Q: The target is a flavin reductase-like domain-containing protein from Mycoplasmatota.

Target sequence: MTLHAFNAGCNIIGVRKNETNYGMCCAWAQMLDYDRIGMLLGAQSKTGSILAPGDIVGVSALAAGQKAIADRLGDGHSGKIDKFSTVLHTIESTAILVDGARVKMICEVVDVMRLPAIEADRFVVMKVRRFEQDEKRDFLSAYYD

Starting minibinder: MDIKEVIRRVEEAAKKDKKNQHAYFFIIAFLKAYKASGDEKYLDIALQIIEQNGLDFLYEIFEE

Computed backbone of the complex, before any changes:
Amino acid sequence: MTLHAFNAGCNIIGVRKNETNYGMCCAWAQMLDYDRIGMLLGAQSKTGSILAPGDIVGVSALAAGQKAIADRLGDGHSGKIDKFSTVLHTIESTAILVDGARVKMICEVVDVMRLPAIEADRFVVMKVRRFEQDEKRDFLSAYYD
Amino acid sequence: MDIKEVIRRVEEAAKKDKKNQHAYFFIIAFLKAYKASGDEKYLDIALQIIEQNGLDFLYEIFEE
């Protein structure tokens, strides 16, 4: 089964690190190779700043019908609120996966880049270690319901 | 390869293809990073994104 992780949708990256759950919604994601993905994580979230090469993280491409999850993880709330507390999820090691997602991936961070043109954000390159995808479900669209 | 001209032509292609706007954003960002640093890692990522999104008609731009 060939991995097809993204289709202009909403993607949740989630990691449990230092007893804290970190996560955000990101539409800016790309396949880089058959087992490699990249995600541009905005400076507005701590998620991009706490990731380092070797970290094991979860990435979930949301399914149609999961817009509420995208909204929950995409809200720019201040404070130390566990965004996953109202989201059905599974934690494997340090990776947080959204239950029912169209694609669920366990990834290893390979590189965290700050590009000259977009220095505030972090482009995170990851190797996909394992994945599950439900080809019967549609991706949640970032632009449409 | 004239990286300034490559970037210009890719930016023109991006205006005509809103369907792939996220892919073009990354392609252009990595080409600009390559231009600024000389580090081929950035060019390689741009080319990977082109391939993974079925935009390989863009390779003509790089060959000139």
């Amino acid at each position: 089964m060939t991995l097809h992780a993204f289709n202009a949708g909403c993607n949740i990256i989630g990691v449990r690190k230092n007893e804290t759950n970190y996560g955000m919604c990101c539409a800016w994601a790309q396949m880089l190779d058959y087992d490699r993905i990249g995600m541009l994580l905005g400076a507005q979230s701590k998620t991009g700043s706490i990731l380092a090469p070797g970290d094991i993280v979860g990435v979930s491409a949301l399914a149609a019908g999961q817009k509420a999850i995208a909204d929950r993880l995409g809200d720019g709330h201040s404070g130390k609120i566990d965004k996953f507390s109202t989201v059905l999820h599974t934690i494997e090691s340090t990776a947080i996966l959204v239950d029912g997602a169209r694609v669920k991936m366990i990834c290893e961070v390979v590189d965290v880049m700050r590009l000259p043109a977009i220095e505030a954000d972090r482009f995170v390159v990851m190797k996909v270690r394992r994945f599950e995808q439900d080809e019967k479900r549609d991706f949640l669209s970032a632009y449409y319901d | 390869m004239d990286i300034k001209e490559v970037i210009r032509r890719v930016e023109e292609a991006a205006k005509k293809d809103k369907k792939n706007q996220h892919a073009y954003f990354f392609i252009i960002a990595f080409l600009k990073a390559y231009k600024a640093s000389g580090d081929e890692k950035y060019l390689d990522i741009a080319l990977q994104i082109i391939e993974q999104n079925g935009l390989d008609f863009l390779y003509e731009i790089f060959e000139e």

A: Every structure and binding outcome here is computed, not measured.

Q: With isoleucine in place of His22 and glutamine in place of Phe25, both in helix 2, is the binder predicted to lose grip?

A: No, its predicted grip tightens, and this variant becomes the template. Both positions still touch the target's Trp28, but 22 gives up Ala27 and a hydrogen bond to Tyr143, while 25 leaves Leu40 and Ile118. Those losses don't explain the gain.

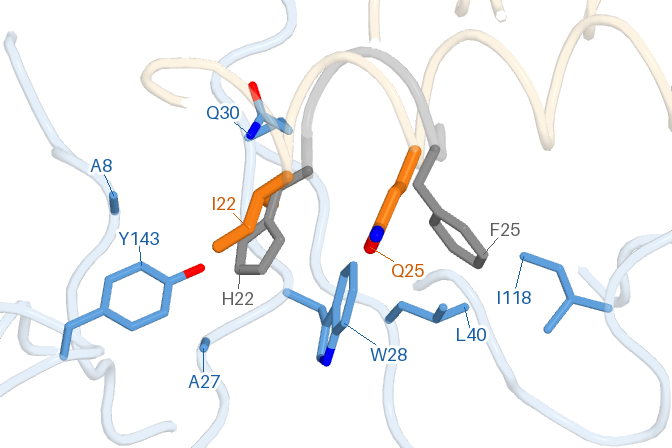
Isoleucine replaces His22 and glutamine replaces Phe25 near the target's Trp28, with old side chains gray, new ones orange and target residues blue. Dashes in these pictures mark polar contacts in a single prediction; the discussion ignores those that don't recur across predictions.

Q: What affinity change is expected from asparagine in place of Ala33 in helix 2 and alanine in place of Gln48 in helix 3?

A: An increase, so both carry forward. Ala33 touches the target's Pro116, whereas asparagine reaches Leu115 and Ala117 and hydrogen-bonds to the latter's backbone. Position 48 keeps contact with the target's Leu32. The new bond may help, though neither replacement is tested alone.

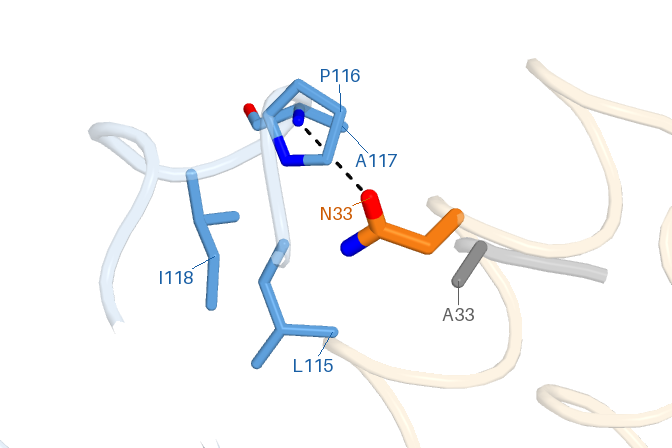
Asparagine replaces Ala33 beside the target's Leu115 to Ile118.

Q: Are histidine in place of Phe30, tryptophan in place of Ala48 and arginine in place of Gln52 harmful or helpful?

A: Very harmful, by prediction, with no reliable binding arrangement found. In the template, helix 2's Phe30 rests against the target's Leu115 and Phe123, and positions 48 and 52 meet its Leu32. Added polarity at the first patch or bulk at the second could be responsible.

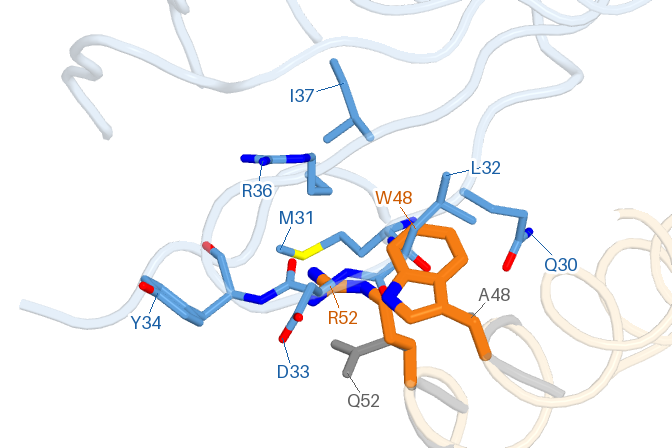
Arginine replaces Gln52 and tryptophan replaces Ala48 near the target's Met31 to Tyr34, overlaid on the template's pose.

Q: Would phenylalanine in place of Gln25 and tyrosine in place of Phe30 loosen the modelled grip?

A: Yes, greatly, leaving no convincing complex. Phe25 restores the starting residue beside the target's Trp28, so suspicion leans toward Tyr30, whose hydroxyl may sit poorly against the target's nonpolar Leu115 and Phe123.

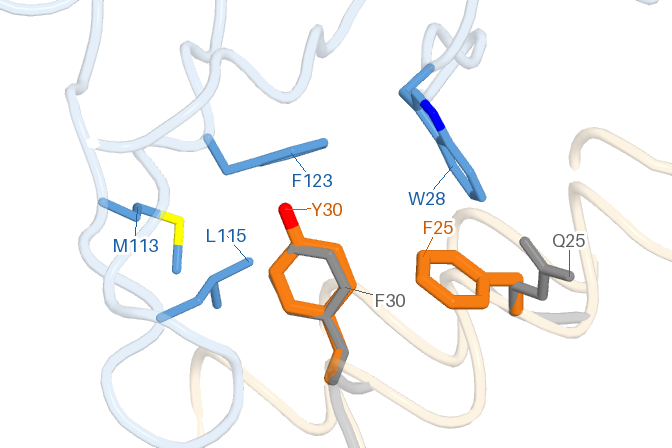
Tyrosine replaces Phe30 and phenylalanine replaces Gln25 near the target's Trp28, Leu115 and Phe123, overlaid on the template's pose.

Q: How should affinity change with methionine in place of both Phe30 and Gln52?

A: No change to speak of is predicted, and the template stays. Met30 keeps the target's Leu115 and Phe123, suggesting that a ring is optional. Met52, in helix 3, retains the target's Met31, Leu32 and Asp33 and adds Tyr34.

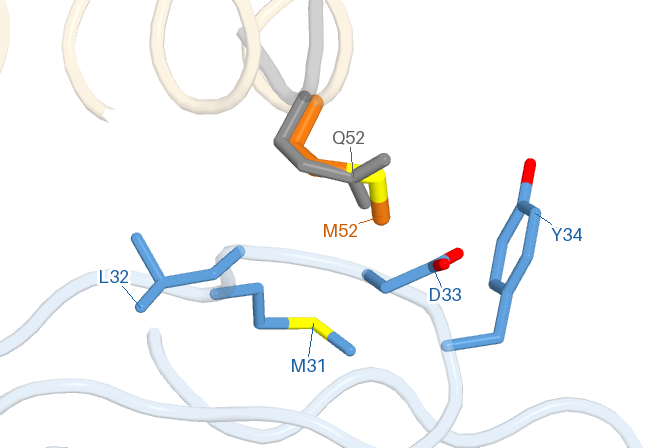
Methionine replaces Gln52 beside the target's Met31 to Tyr34.

Q: Do valine in place of Gln25, tyrosine in place of Phe26 and histidine in place of Phe30 help or harm?

A: The prediction is severe harm, with no dependable placement. The template's Phe26 nestles among the target's Trp28, Ala29, Gln30, Leu40 and Phe123. Putting polar groups at both 26 and 30 may spoil this largely hydrophobic contact, though Val25 could contribute.

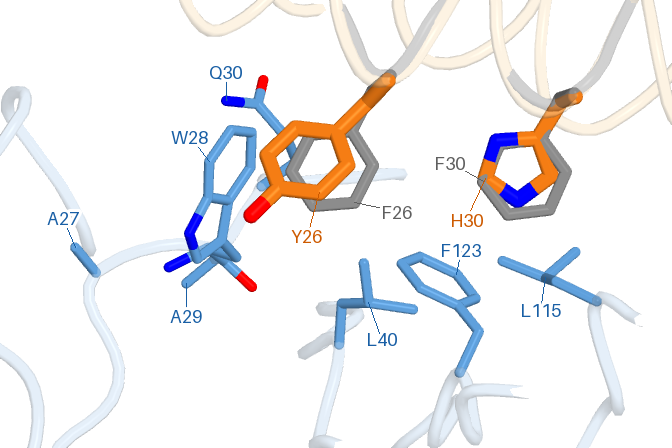
Tyrosine replaces Phe26 and histidine replaces Phe30 near the target's Trp28, Leu40 and Phe123, overlaid on the template's pose.

Q: Does the binder lose grip with methionine in place of Phe30 and glutamate in place of Asn33?

A: Yes, its predicted grip loosens sharply. Glu33 preserves the backbone bond to the target's Ala117, but Met30 loses Leu115. The binder's Ala29 gains the target's Ile118, while its Lys41 loses a salt bridge to Asp111 and its Tyr42 a backbone bond to Arg114. Since Met30 is tolerated earlier, the new charge is the likelier cause.

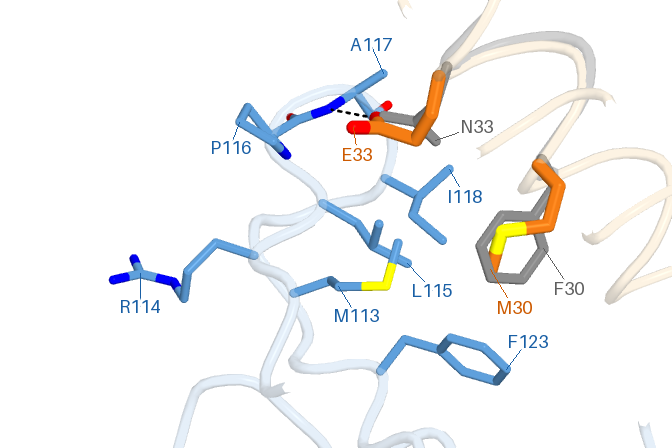
Glutamate replaces Asn33 and methionine replaces Phe30 near the target's Leu115, Ala117 and Phe123.

Q: What is expected of affinity with aspartate in place of Phe26 and phenylalanine in place of Ile49?

A: A large decrease, and the binder finds no clear position. Aspartate would put a charge near the target's Trp28 and Phe123, where burial is probably costly. Phenylalanine might also crowd the target's Gln30 and Leu32, which helix 3's Ile49 touches.

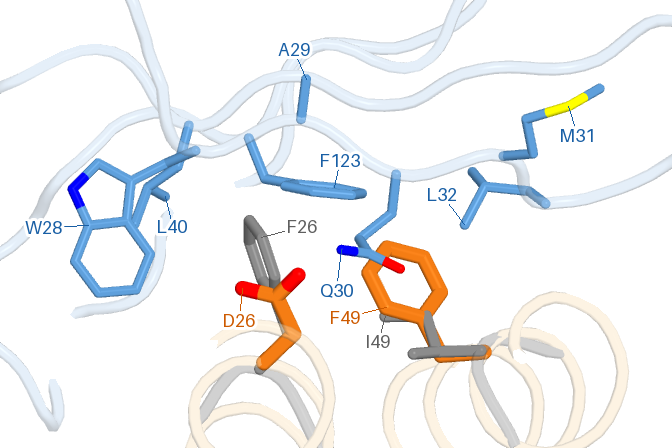
Aspartate replaces Phe26 and phenylalanine replaces Ile49 near the target's Trp28, Leu32 and Phe123, overlaid on the template's pose.

Q: Is asparagine in place of both Phe30 and Ala48 harmful or helpful?

A: It is predicted to be very harmful, yielding no trustworthy complex. Asn30 would offer a short polar amide to the target's Leu115 and Phe123, plausibly a poor match. Asn48, facing the target's Leu32, may share the blame.

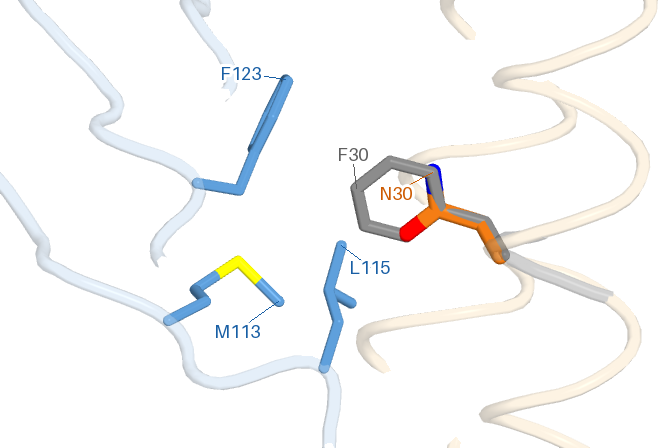
Asparagine replaces Phe30 near the target's Met113, Leu115 and Phe123, overlaid on the template's pose.

Q: Would leucine in place of Ala23 in helix 2 and valine in place of Ile45 in helix 3 weaken the hold?

A: Yes, the computed hold is far weaker. Leu23, like alanine, only grazes the target's Gln30. Val45 keeps the target's Met113 and Phe123 but loses Leu32. The binder's Phe26, Lys41 and Ile49 also lose the target's Ala29, Met113 and Leu32 respectively, suggesting a shifted fit.

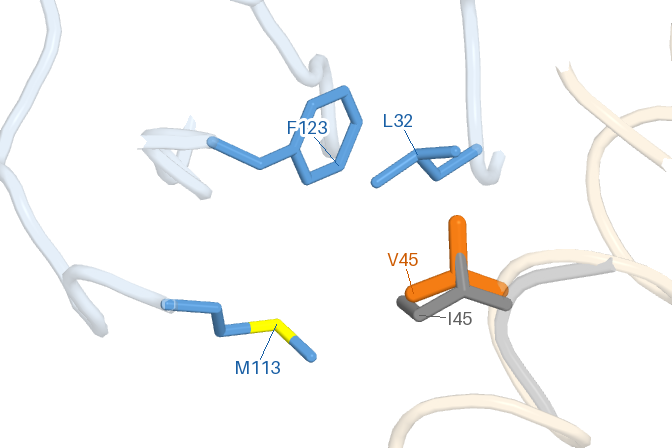
Valine replaces Ile45 near the target's Leu32, Met113 and Phe123.

Q: What affinity change is expected from valine in place of Ile45 with methionine in place of Gln52?

A: An increase, making this the template. Val45 again loses the target's Leu32, and Met52 again adds Tyr34. The binder's Phe30 gains the target's Met113, while Phe26 loses its Ala29 contact. Valine is evidently acceptable here, which implicates Leu23 in the preceding drop.

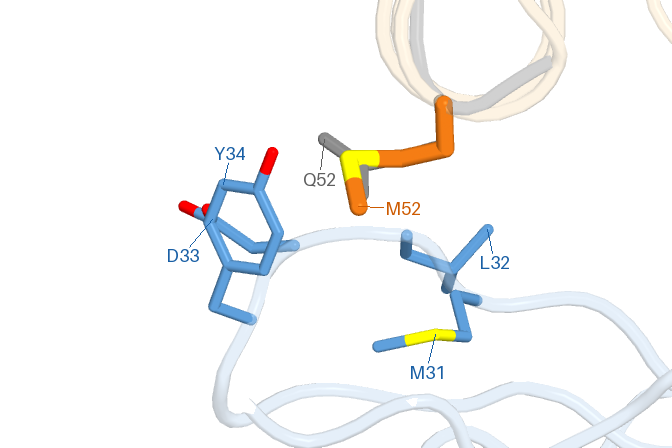
Methionine replaces Gln52 alongside the target's Met31, Leu32, Asp33 and Tyr34.

Q: Are isoleucine in place of Phe26, methionine in place of Phe30 and leucine in place of Ala36, all in helix 2, harmful or helpful?

A: Helpful, by prediction, and all three join the template. On the target, Ile26 keeps Trp28 and Phe123 but drops Gln30 and Leu40, while Met30 keeps Leu115 and Phe123 but drops Met113. Leu36 reaches Pro116 and Ala117, where alanine makes no lasting contact. The binder's Ile22 and Ala29 gain the target's Ala8 and Ile118 respectively. Smaller nonpolar side chains may let the helix settle while leucine extends the interface.

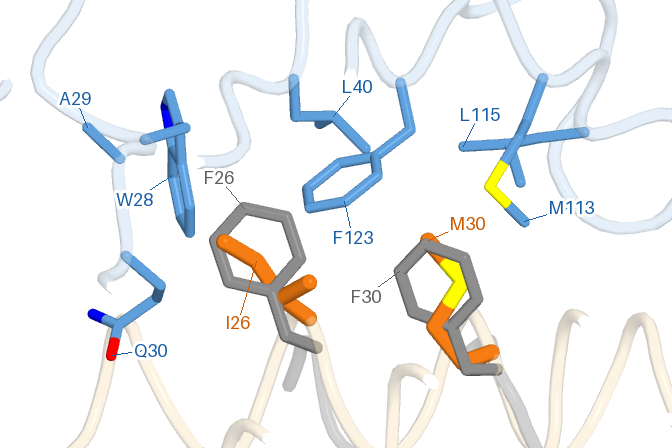
Isoleucine replaces Phe26 and methionine replaces Phe30 near the target's Trp28, Leu115 and Phe123.

Q: With tyrosine in place of Asn33, aspartate in place of Leu36 and glycine in place of Asn53, does the grip slacken?

A: Yes, drastically in the prediction, with no credible docking. The replacements remove Asn33's bond to the target's Ala117, Leu36's nonpolar contact with that loop, and Asn53's hydrogen bond from helix 3 to the target's Gln30. Any of these losses could matter.

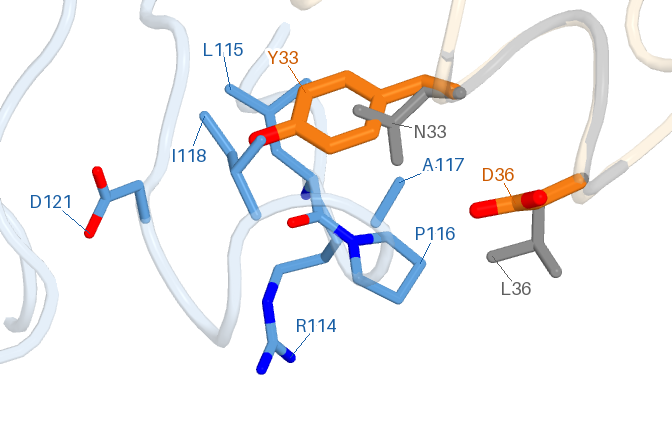
Tyrosine replaces Asn33 and aspartate replaces Leu36 near the target's Leu115 to Ile118, overlaid on the template's pose.

Q: What should glutamate in place of Lys35 and glycine in place of Ala48 do to affinity?

A: Next to nothing is expected, so neither is kept. Position 35, in helix 2, has no consistent target contact with either charge. Gly48 only brushes the target's Met31 and Leu32, suggesting that alanine's contact with Leu32 contributes little.

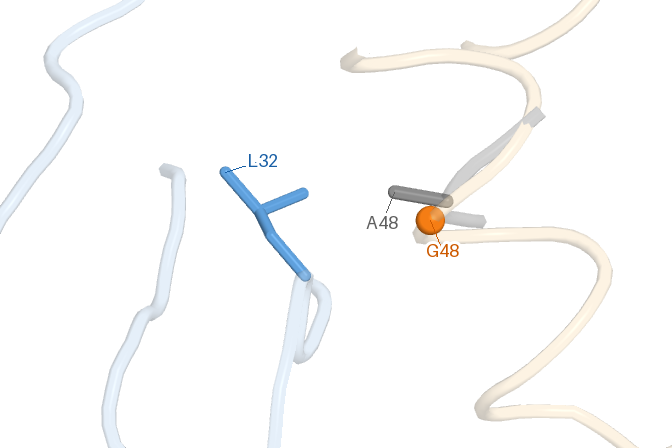
Glycine replaces Ala48 beside the target's Leu32.

Q: Do isoleucine in place of Ala29 and glycine in place of Ala48 harm or help?

A: Neither; the prediction is roughly neutral, and the template stands. In helix 2, Ile29 trades alanine's contact with the target's Ile118 for a faint one with Leu40. Gly48 again skims the target's Met31 and Leu32.

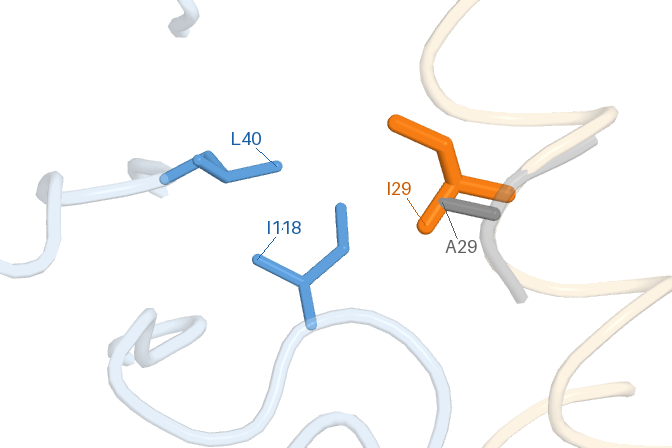
Isoleucine replaces Ala29 near the target's Leu40 and Ile118.

Q: Would isoleucine in place of Ala29 with tyrosine in place of Phe62 cost any grip?

A: Yes, the predicted grip loosens. Ile29 now meets the target's Leu40, Leu115 and Ile118, but the binder's Ile22 loses the target's Ala8. Position 62, in helix 4, makes no sustained target contact either way. The contacts don't clearly explain the decline.

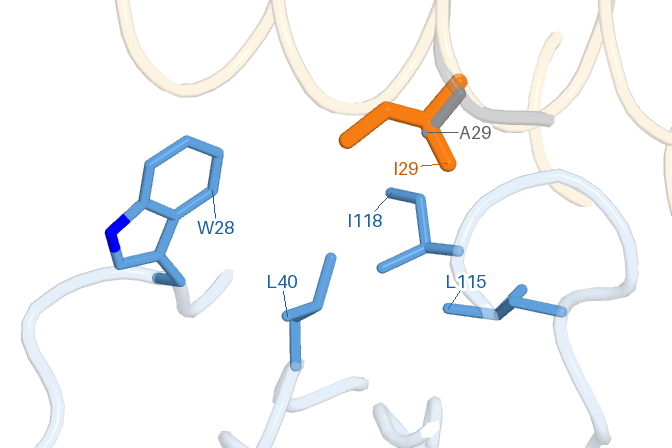
Isoleucine replaces Ala29 among the target's Trp28, Leu40, Leu115 and Ile118.

Q: Which design comes out best?

A: The template that introduces Ile26, Met30 and Leu36, also carrying Ile22, Gln25, Asn33, Val45, Ala48 and Met52. It is predicted to bind far better than the start, with a confidently modelled interface.

Final sequence: MDIKEVIRRVEEAAKKDKKNQIAYQIIIAMLKNYKLSGDEKYLDVALAIIEMNGLDFLYEIFEE

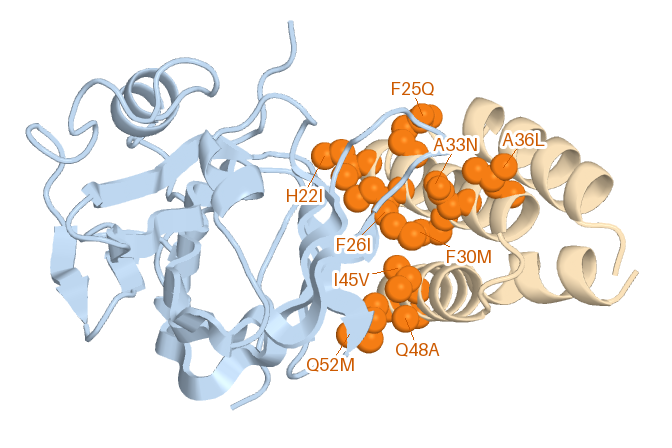
The final complex shows the target in pale blue, the binder in pale orange and side chains differing from the start as orange spheres.

Q: What does this target want from a binder?

A: The predictions favor moderately sized nonpolar side chains along helix 2: Ile22 and Ile26 against the target's Trp28, Met30 against Leu115 and Phe123, and Leu36 against Pro116 and Ala117. Gln25 suits the contact with Trp28, and uncharged Asn33 bonds to Ala117's backbone.

From helix 3, they favor Val45 against the target's Met113 and Phe123, with small Ala48, Ile49 and Met52 around its Leu32. The binder's Lys41, Tyr42 and Asn53 supply polar links to the target's Asp111, Arg114 backbone and Gln30.

They argue against polar or charged side chains at binder positions 26 and 30, glutamate at 33 and leucine at 23, and enlarging Ala29 brings no benefit. Because every variant combines replacements, these individual preferences remain inferences.